# Shaping an antibody against a DUF1653 protein

The starting design is an antibody Fv that rests both chains on a DUF1653 domain-containing protein from Cytophagales. All structures and outcomes here are computed, not measured: each effect comes from comparing predicted interfaces.

Target: MNQKDYLVKATNNKDYNIRLCEILATGSETEACDKIYIIYKTPEGEYLKRVKHFHPMSGAPDVTYEIISSKEFAHYQQQKLI

Starting design: VH: EVQLVESGGGLIQPGGSLRLSCAASGFTFSSYVMSWVRQAPGKGLEWVSVIYLNGNTYYADSVKGRFTISRDNSKNTLYLQMSSLRAEDTAVYYCARDGMQAFRYWGQGTMVTVSS VL: DIQMTQSPFTLSASVGDRVTITCRASQSDENSHNWYQQKPGKAPKLLIYAALILASGVPSRFSGSESGTDFTLTISSLQPEDFATYYCQQSEDNIWTFGQGTKVEIK

Computed backbone of the complex, before any changes:
């Protein structure tokens, strides 16, 4: 597997190797929700949120990565997992 | 309460055809991706087919060209048209509601036996 | 094509044991990985979706984990109702694939 296959570009234009990140949290809203998120802790101590967006209309999901603040992460820690 | 009830299984000879139905209730059927999953006696689970809301369909290689998934949203019913049946198609066939690529709700299954 | 290798195929355990079941995917590192429990004569029941998230109503003794292409289901303290067959499942490119199953039997 090519080492670049694990590199993702976040909204801050930095590349991250997700295999080096620690998974801190995952969640979804409801069963009918079309999004699942994973929040990683990067080696540098940042919070990286991955969102997988499912498209029940057509099938092909997409994935996006966003750095979030510690304040935003605390909000996700309070969410009920379903 | 979400309910999925399969019907139409039975004994059929190789080369025959059979149509399975899955009656859905307790949820807005037209808003959910639906799949068929089968299990041969004493064996593991095998996904068969999926139908998306826009009508796109996908199939396991083992059934491509022989099986057709369809839905009728006005009747809250999912279908599996099976043709050119083989002995290896012998299985319990489950209807499943697909959400975020996971099968949260399953029917009780209907048995299809393909035998001479 | 995607291959899923589930291990062990059979596991003998006693009530109270910690049980770990492993599933290895051959190629994918971005998939949603799901876990199901099935009892004889019954339809499967979703336990874990997206590798880590408990389905509603599933006891907290069940947990999922992920490391590279390895995905695990752990039962922290096995209960009498947990003797069943467990399947991992993943989806990629509109294809769903199940592992071969792990039968958890009473020792």
């Amino acid at each position: 597997m090519n080492q670049k296959d694990y590199l993702v570009k976040a909204t801050n234009n930095k590349d991250y190797n997700i295999r080096l990140c620690e998974i801190l949290a995952t969640g979804s809203e409801t069963e009918a929700c079309d999004k699942i998120y994973i929040i990683y802790k990067t080696p540098e101590g940042e919070y990286l949120k991955r969102v997988k967006h499912f498209h029940p209309m057509s099938g092909a999901p997409d994935v996006t990565y966003e750095i979030i603040s510690s304040k935003e992460f605390a909000h996700y820690q309070q969410q009920k997992l379903i | 309460e979400v309910q999925l009830v399969e019907s139409g299984g039975g004994l059929i000879q190789p080369g025959g055809s059979l149509r399975l139905s899955c009656a859905a209730s307790g949820f807005t059927f037209s808003s959910y991706v639906m799949s068929w999953v089968r299990q041969a006696p004493g064996k593991g689970l095998e996904w068969v087919s999926v139908i998306y809301l826009n009508g796109n369909t996908y199939y396991a290689d083992s059934v491509k060209g022989r099986f057709t998934i369809s839905r009728d949203n006005s009747k809250n019913t999912l279908y599996l048209q099976m043709s050119s049946l083989r002995a290896e198609d012998t299985a319990v066939y489950y209807c499943a509601r697909d959400g975020m690529q996971a099968f949260r709700y399953w029917g009780q299954g209907t048995m299809v036996t393909v035998s001479s | 094509d995607i291959q899923m290798t589930q291990s062990p195929f059979t596991l003998s355990a006693s009530v109270g044991d910690r049980v770990t079941i492993t599933c290895r995917a051959s190629q994918s590192d971005e998939n949603s990985h799901n876990w199901y429990q099935q009892k004889p004569g019954k339809a499967p029941k979703l336990l874990i979706y997206a590798a880590l998230i408990l389905a509603s109503g599933v006891p907290s003794r069940f947990s999922g984990s992920e490391s590279g292409t390895d995905f695990t289901l752990t039962i922290s303290s096995l209960q009498p109702e947990d003797f069943a067959t467990y399947y991992c499942q993943q989806s990629e490119d509109n294809i769903w694939t199940f592992g071969q199953g792990t039968k958890v039997e009473i020792k």

Numbering runs sequentially along each chain. Heavy V33 and the CDR-H2 residues Y52, L53, N54 and N56 hold the target's P56–G59 loop, partly through hydrogen bonds to its backbone. In CDR-H3, heavy M100 lies against target C33, I36 and F54. Light Y49, A50, L52 and I53 cover target strands around I23, T26, G27 and I36.

## 1. Heavy Y52->N, light L52->I

Predicted binding is reduced relative to the start. Heavy Y52 lies along target P56, S58 and G59, a surface asparagine is probably too small to cover, while light L52 meets target I23 and T26. The mutant cannot be placed reliably, so its contacts are unknown.

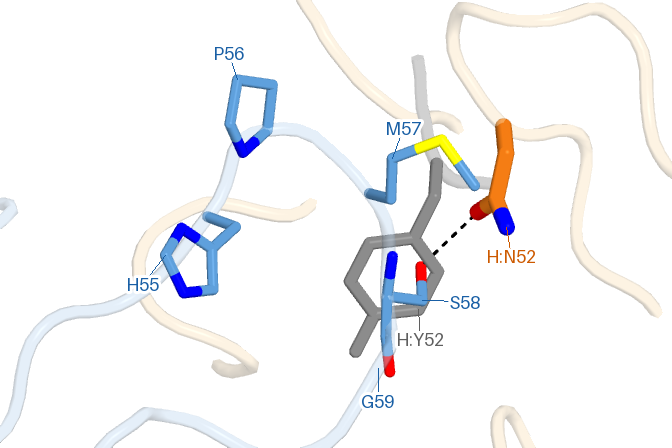
Heavy Y52->N beside target P56, S58 and G59, with the old side chain gray, the new one orange and target residues blue. The close-ups each come from a single predicted structure, whose polar contacts are dashed; some don't hold up in repeat predictions, and the text doesn't count them.

## 2. Heavy G99->Q, light D29->E, light N31->S

Predicted binding is essentially unchanged, and the start remains the running best. Heavy Q99 hydrogen-bonds to the backbone of target A32, light E29 reaches target V63, and the light S31 backbone bonds to target K52. Light A50 loses target I36, which may offset these gains.

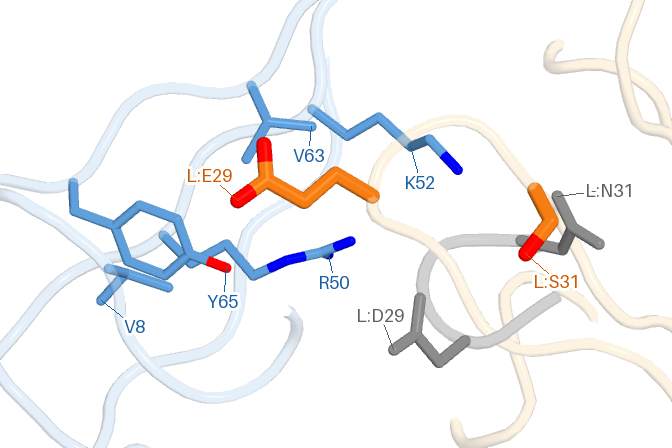
Light D29->E and N31->S near target K52 and V63, with the old binder laid onto the new pose.

## 3. Light L52->K, light N94->E

This pair underperforms in silico and is dropped. Lysine puts a charge where leucine meets target I23 and T26, plausibly a poor match for a largely nonpolar patch. Light N94 only grazes target G59 beforehand. Without a dependable pose, neither substitution can be singled out.

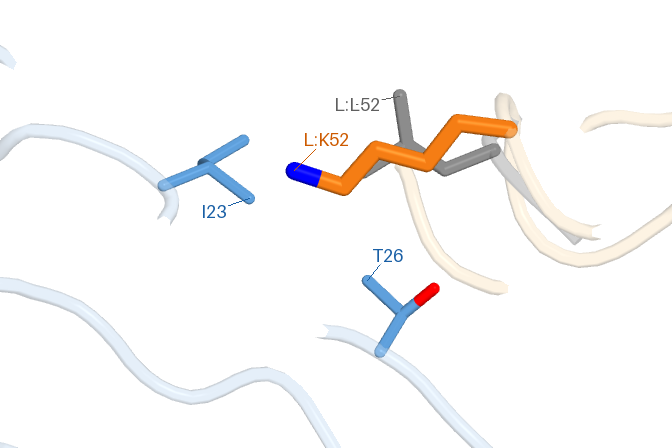
Light L52->K near target I23 and T26, with the mutant laid onto the earlier pose.

## 4. Heavy L53->I, heavy Q101->R, heavy A102->M

The modelled interaction gets weaker, and the fit becomes uncertain. Originally, heavy L53 shares a backbone hydrogen bond with target P56, heavy Q101 leans on target F54, and heavy A102 has no stable contact. Branching nearer the backbone could disturb CDR-H2, or the larger side chains could crowd CDR-H3.

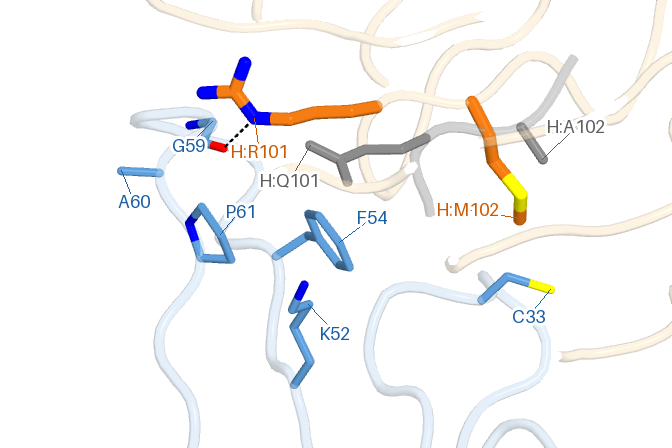
Heavy Q101->R and A102->M near target F54 and P61.

## 5. Heavy R97->Y, heavy Y105->K, light E30->F

The combination is computed to be unfavorable and yields no trustworthy placement. Neither heavy residue steadily touches the target at the start. Light E30 skims target R50, K52 and Y65, but such faint contacts do not explain the loss.

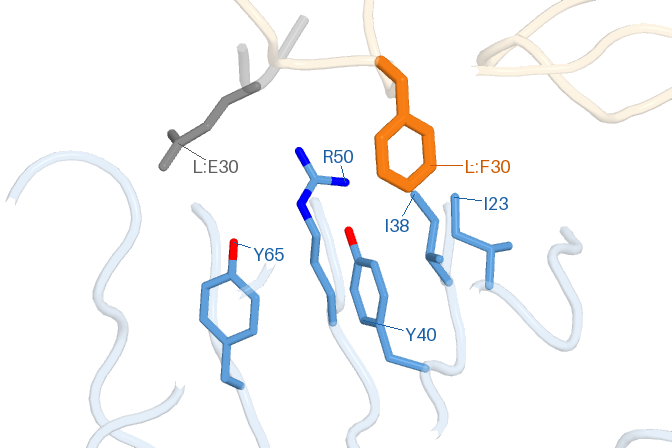
Light E30->F near target R50 and Y65, with the mutant laid onto the earlier pose.

## 6. Heavy Y52->G, heavy L53->V, light Q27->L

Predicted binding is reduced. Glycine removes the ring covering target P56, S58 and G59, and valine shortens the side chain against target P56 and M57. Light Q27 has no steady contact to lose. A looser hold on the loop is plausible, though the new arrangement is unresolved.

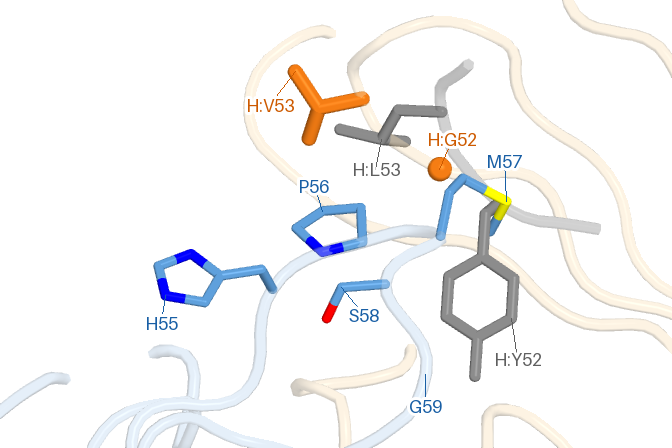
Heavy Y52->G and L53->V beside target P56 through G59.

## 7. Heavy Y32->A, heavy Y52->L, heavy R97->L

The mutant underperforms in silico, with no clear pose. Leucine is hydrophobic but lacks tyrosine's flat face and hydroxyl, which may matter along the target loop. Heavy Y32 only brushes target A32 and heavy R97 has no stable partner there, so their effects could be indirect.

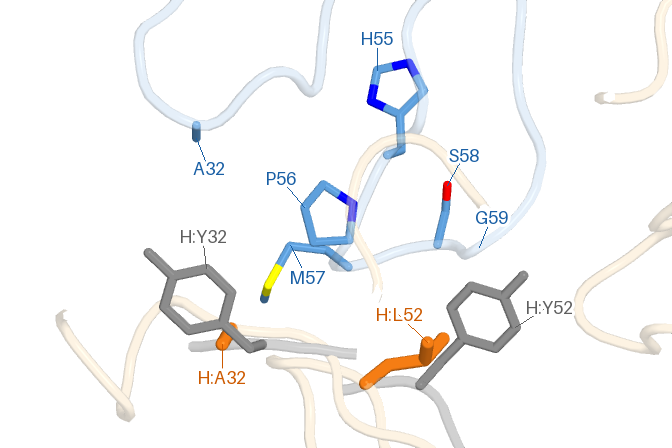
Heavy Y52->L and Y32->A with target A32, P56 and S58.

## 8. Heavy Y52->F, heavy L53->Y, heavy Y105->S

These substitutions are computed to be unfavorable. Heavy 52 loses its hydroxyl, and heavy 53 gains bulk where leucine fits against target P56 and M57. Heavy Y105 has no lasting target contact but might support its own loop. The mutant's placement is too uncertain to separate these possibilities.

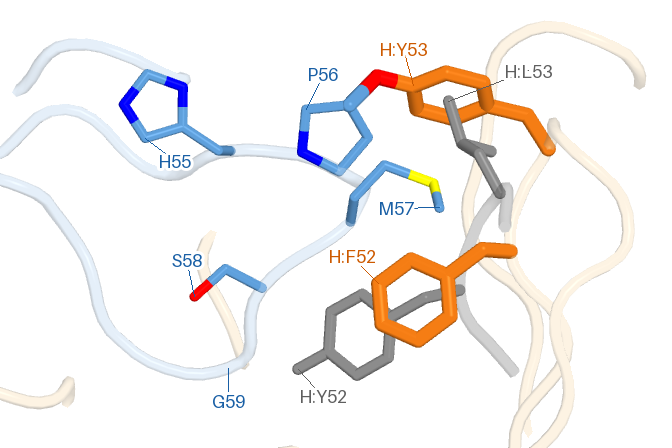
Heavy Y52->F and L53->Y beside target P56, M57 and S58.

## 9. Heavy Y52->F, heavy Y105->D, light E30->D

Again the modelled interaction gets weaker, and no reliable pose emerges. Light 30 keeps its charge but has less reach toward target R50 and K52. Like the previous mutant, this one removes both the heavy Y52 hydroxyl and the heavy Y105 ring, so either could be responsible.

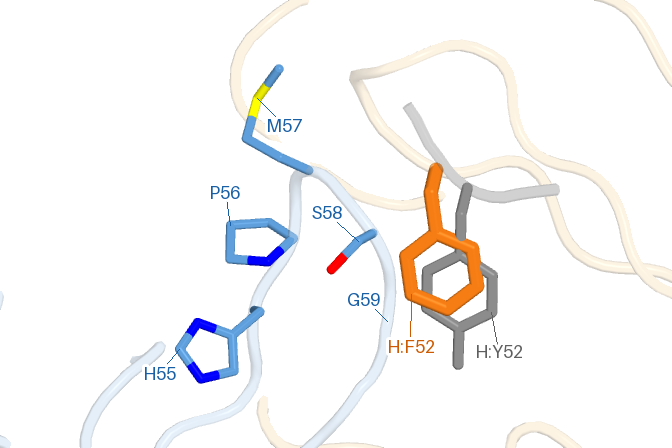
Heavy Y52->F beside target P56, S58 and G59.

## 10. Heavy N54->D, heavy R104->Y, heavy Y105->F

Predicted binding is reduced, leaving the start as the running best. Heavy N54 hydrogen-bonds to the backbone of target M57, while the other two residues make no steady contact. A negative charge may sit poorly near backbone carbonyls, although the mutant's contacts cannot be established.

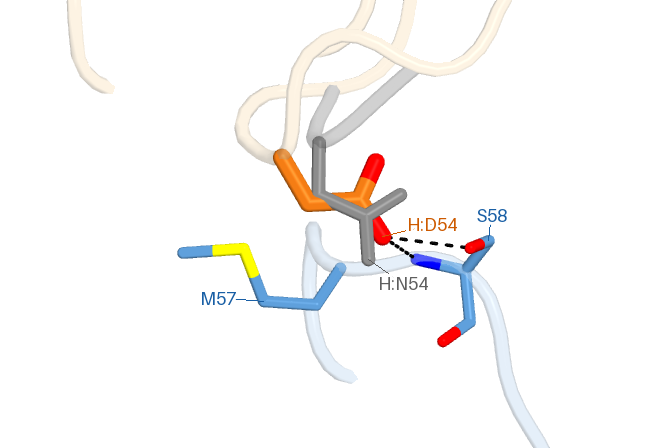
Heavy N54->D beside target M57 and S58.

## 11. Heavy G99->Q, light Q27->Y, light Y49->L

This mutant outperforms the start in silico and becomes the running best. Light Y27 reaches target M1, where glutamine had no stable contact. Heavy Q99 just grazes target C33, and light L49 touches target I36 more lightly than tyrosine did. Meanwhile, light I53 settles against target I36 and the light N31 backbone bonds to target K52, suggesting a benefit spread across the light chain.

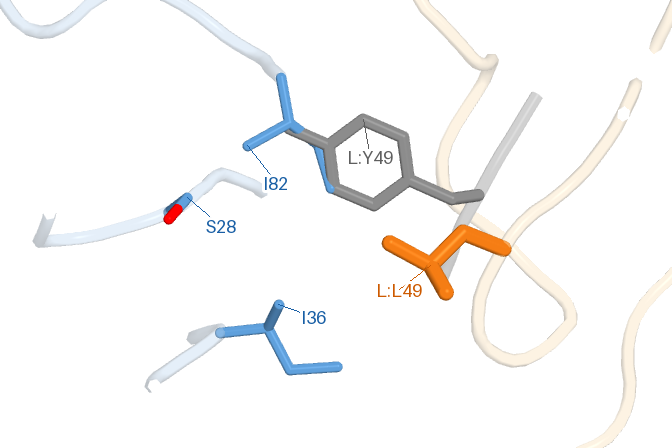
Light Y49->L near target S28, I36 and I82.

## 12. Heavy M100->F, light E30->K

Predicted binding is improved, and both substitutions are kept. Heavy F100 retains methionine's contacts with target D34, I36 and F54 and adds S28 and K35, so a broad, rigid ring seems to fill this site better. Light K30 stays peripheral. Elsewhere, light Y27 gains target D5 and Y6, and light N94 bonds to the backbone of target A60, so the ring may not be the whole story.

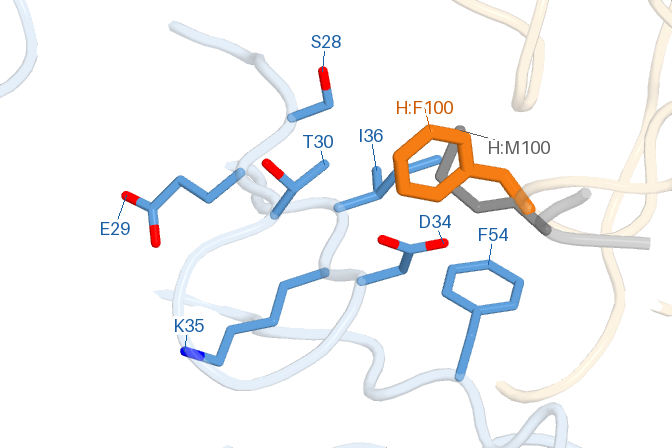
Heavy M100->F among target S28, D34, K35, I36 and F54.

## 13. Heavy N54->G, light A50->G, light W96->Y

The modelled interaction gets stronger, giving a new running best. Heavy G54 sheds asparagine's side-chain contacts but keeps the backbone bond to target M57. Light G50 eases off target I36, light 96 still has no steady contact, and light N94 gains target G59. The contacts hardly explain the improvement; perhaps glycine lets the loops settle more comfortably.

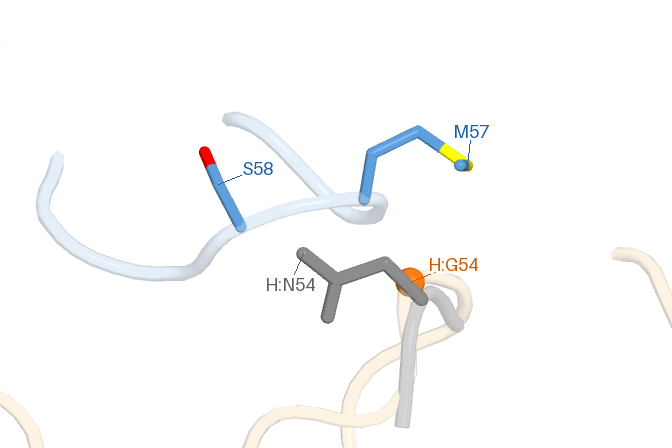
Heavy N54->G beside target M57 and S58.

## 14. Heavy N56->Q, light L49->G

Predicted binding is sharply reduced, and the pair is discarded. The longer heavy Q56 touches target S58 but loses the hydrogen bond to its backbone. Light G49 gives up leucine's packing against target I36. Heavy Q99 also loses a hydrogen bond it has by now formed with target D34, and heavy F100 trades target S28 for C33, suggesting a wider shift.

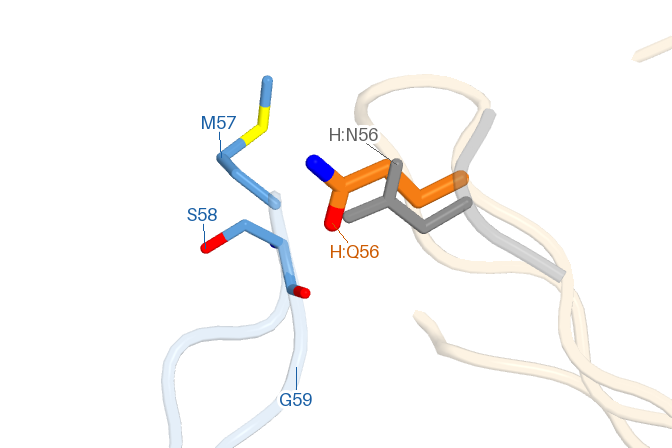
Heavy N56->Q near target M57, S58 and G59.

## 15. Heavy Y52->F, heavy G54->S, light L54->I

This set is computed to be strongly unfavorable. Heavy F52 keeps target S58 but loses P56 and G59. Heavy S54 still bonds to target M57, though no longer backbone to backbone, and light 54 skims target I82 as before. The bonds from heavy N56 to target S58 and heavy Q99 to target D34 vanish too, so the CDR-H2 changes may misalign the heavy chain.

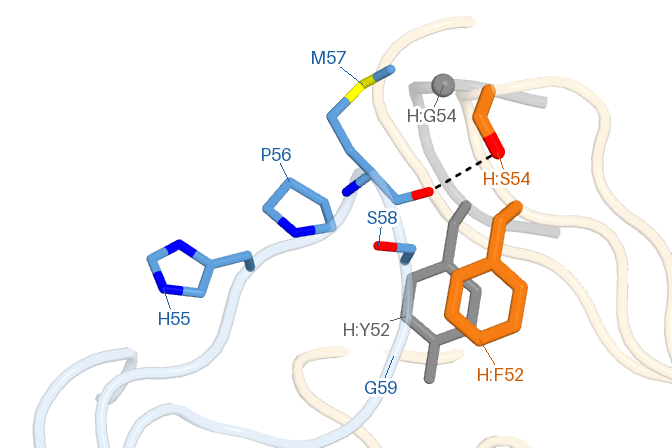
Heavy Y52->F and G54->S beside target P56 through G59.

## 16. Heavy A102->S, light S28->K, light L49->Y

The mutant outperforms the running best in silico and replaces it. The restored light Y49 covers target I36 as leucine did, and also touches and hydrogen-bonds to target S28. Light K30 gains target V63. Heavy 102 and light 28 have no steady contact before or after, making tyrosine the likeliest contributor, though it is not tested alone.

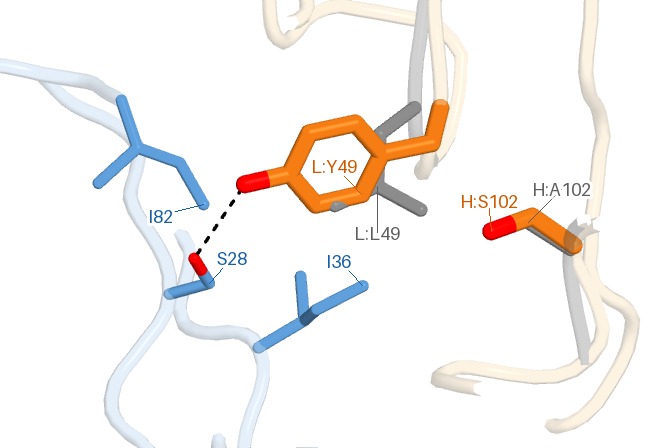
Light L49->Y and heavy A102->S with target S28, I36 and I82.

## 17. Heavy F100->W, light K30->M, light S32->G

The modelled interaction gets much weaker, and the running best stands. Heavy F100 nestles among target S28, T30, D34, K35, I36 and F54, where tryptophan may be too large. Light K30 rests on target V63 and light S32 brushes target K52 and F54, so their replacement could also matter. No credible pose is available to decide.

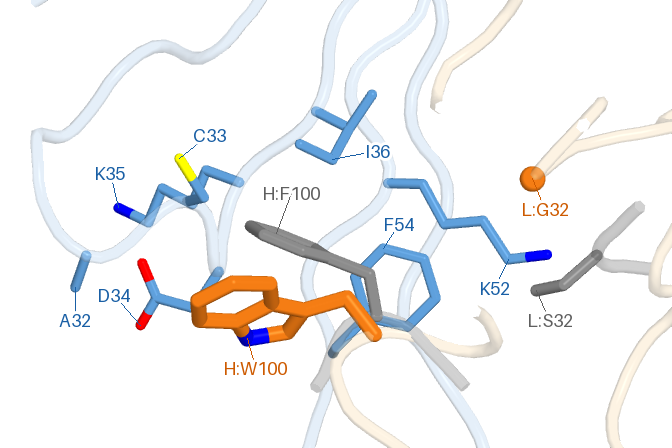
Heavy F100->W and light S32->G near target D34, I36, K52 and F54.

## The resulting design

Mutant 16 is the overall best, with predicted binding greatly improved over the start and a confidently modelled interface. It carries heavy N54->G, G99->Q, M100->F and A102->S, plus light Q27->Y, S28->K, E30->K, A50->G and W96->Y.

Final design: VH: EVQLVESGGGLIQPGGSLRLSCAASGFTFSSYVMSWVRQAPGKGLEWVSVIYLGGNTYYADSVKGRFTISRDNSKNTLYLQMSSLRAEDTAVYYCARDQFQSFRYWGQGTMVTVSS VL: DIQMTQSPFTLSASVGDRVTITCRASYKDKNSHNWYQQKPGKAPKLLIYGALILASGVPSRFSGSESGTDFTLTISSLQPEDFATYYCQQSEDNIYTFGQGTKVEIK

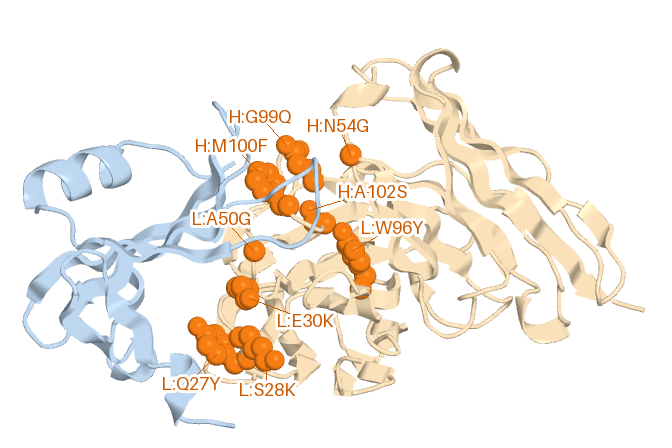
The whole final complex, with the target pale blue, the binder pale orange and side chains that differ from the start as orange spheres.

## What this target wants

Every mutant combines substitutions, so preferences at single positions are inferences. Along the target's P56–G59 loop, the predictions favor close packing and backbone hydrogen bonds, supplied by heavy Y52, L53, G54 and N56. Around target D34, I36 and F54, they favor a phenylalanine-sized ring at heavy 100, with a polar amide at heavy 99 to bond to target D34.

On the light chain, the predictions favor tyrosine at 49 for target S28 and I36, tyrosine at 27 for target D5, Y6 and I18, and aliphatic side chains at 52 and 53 against the target strands. Hydrogen bonds from light D29 and N31 to target K52, and from light N94 to target A60, complete the interface.

The predictions argue against replacing heavy Y52, even with phenylalanine. Other changes to avoid, each seen only alongside further substitutions, are a charge at light 52 or heavy 54, a longer side chain at heavy 56, glycine at light 49 and tryptophan at heavy 100.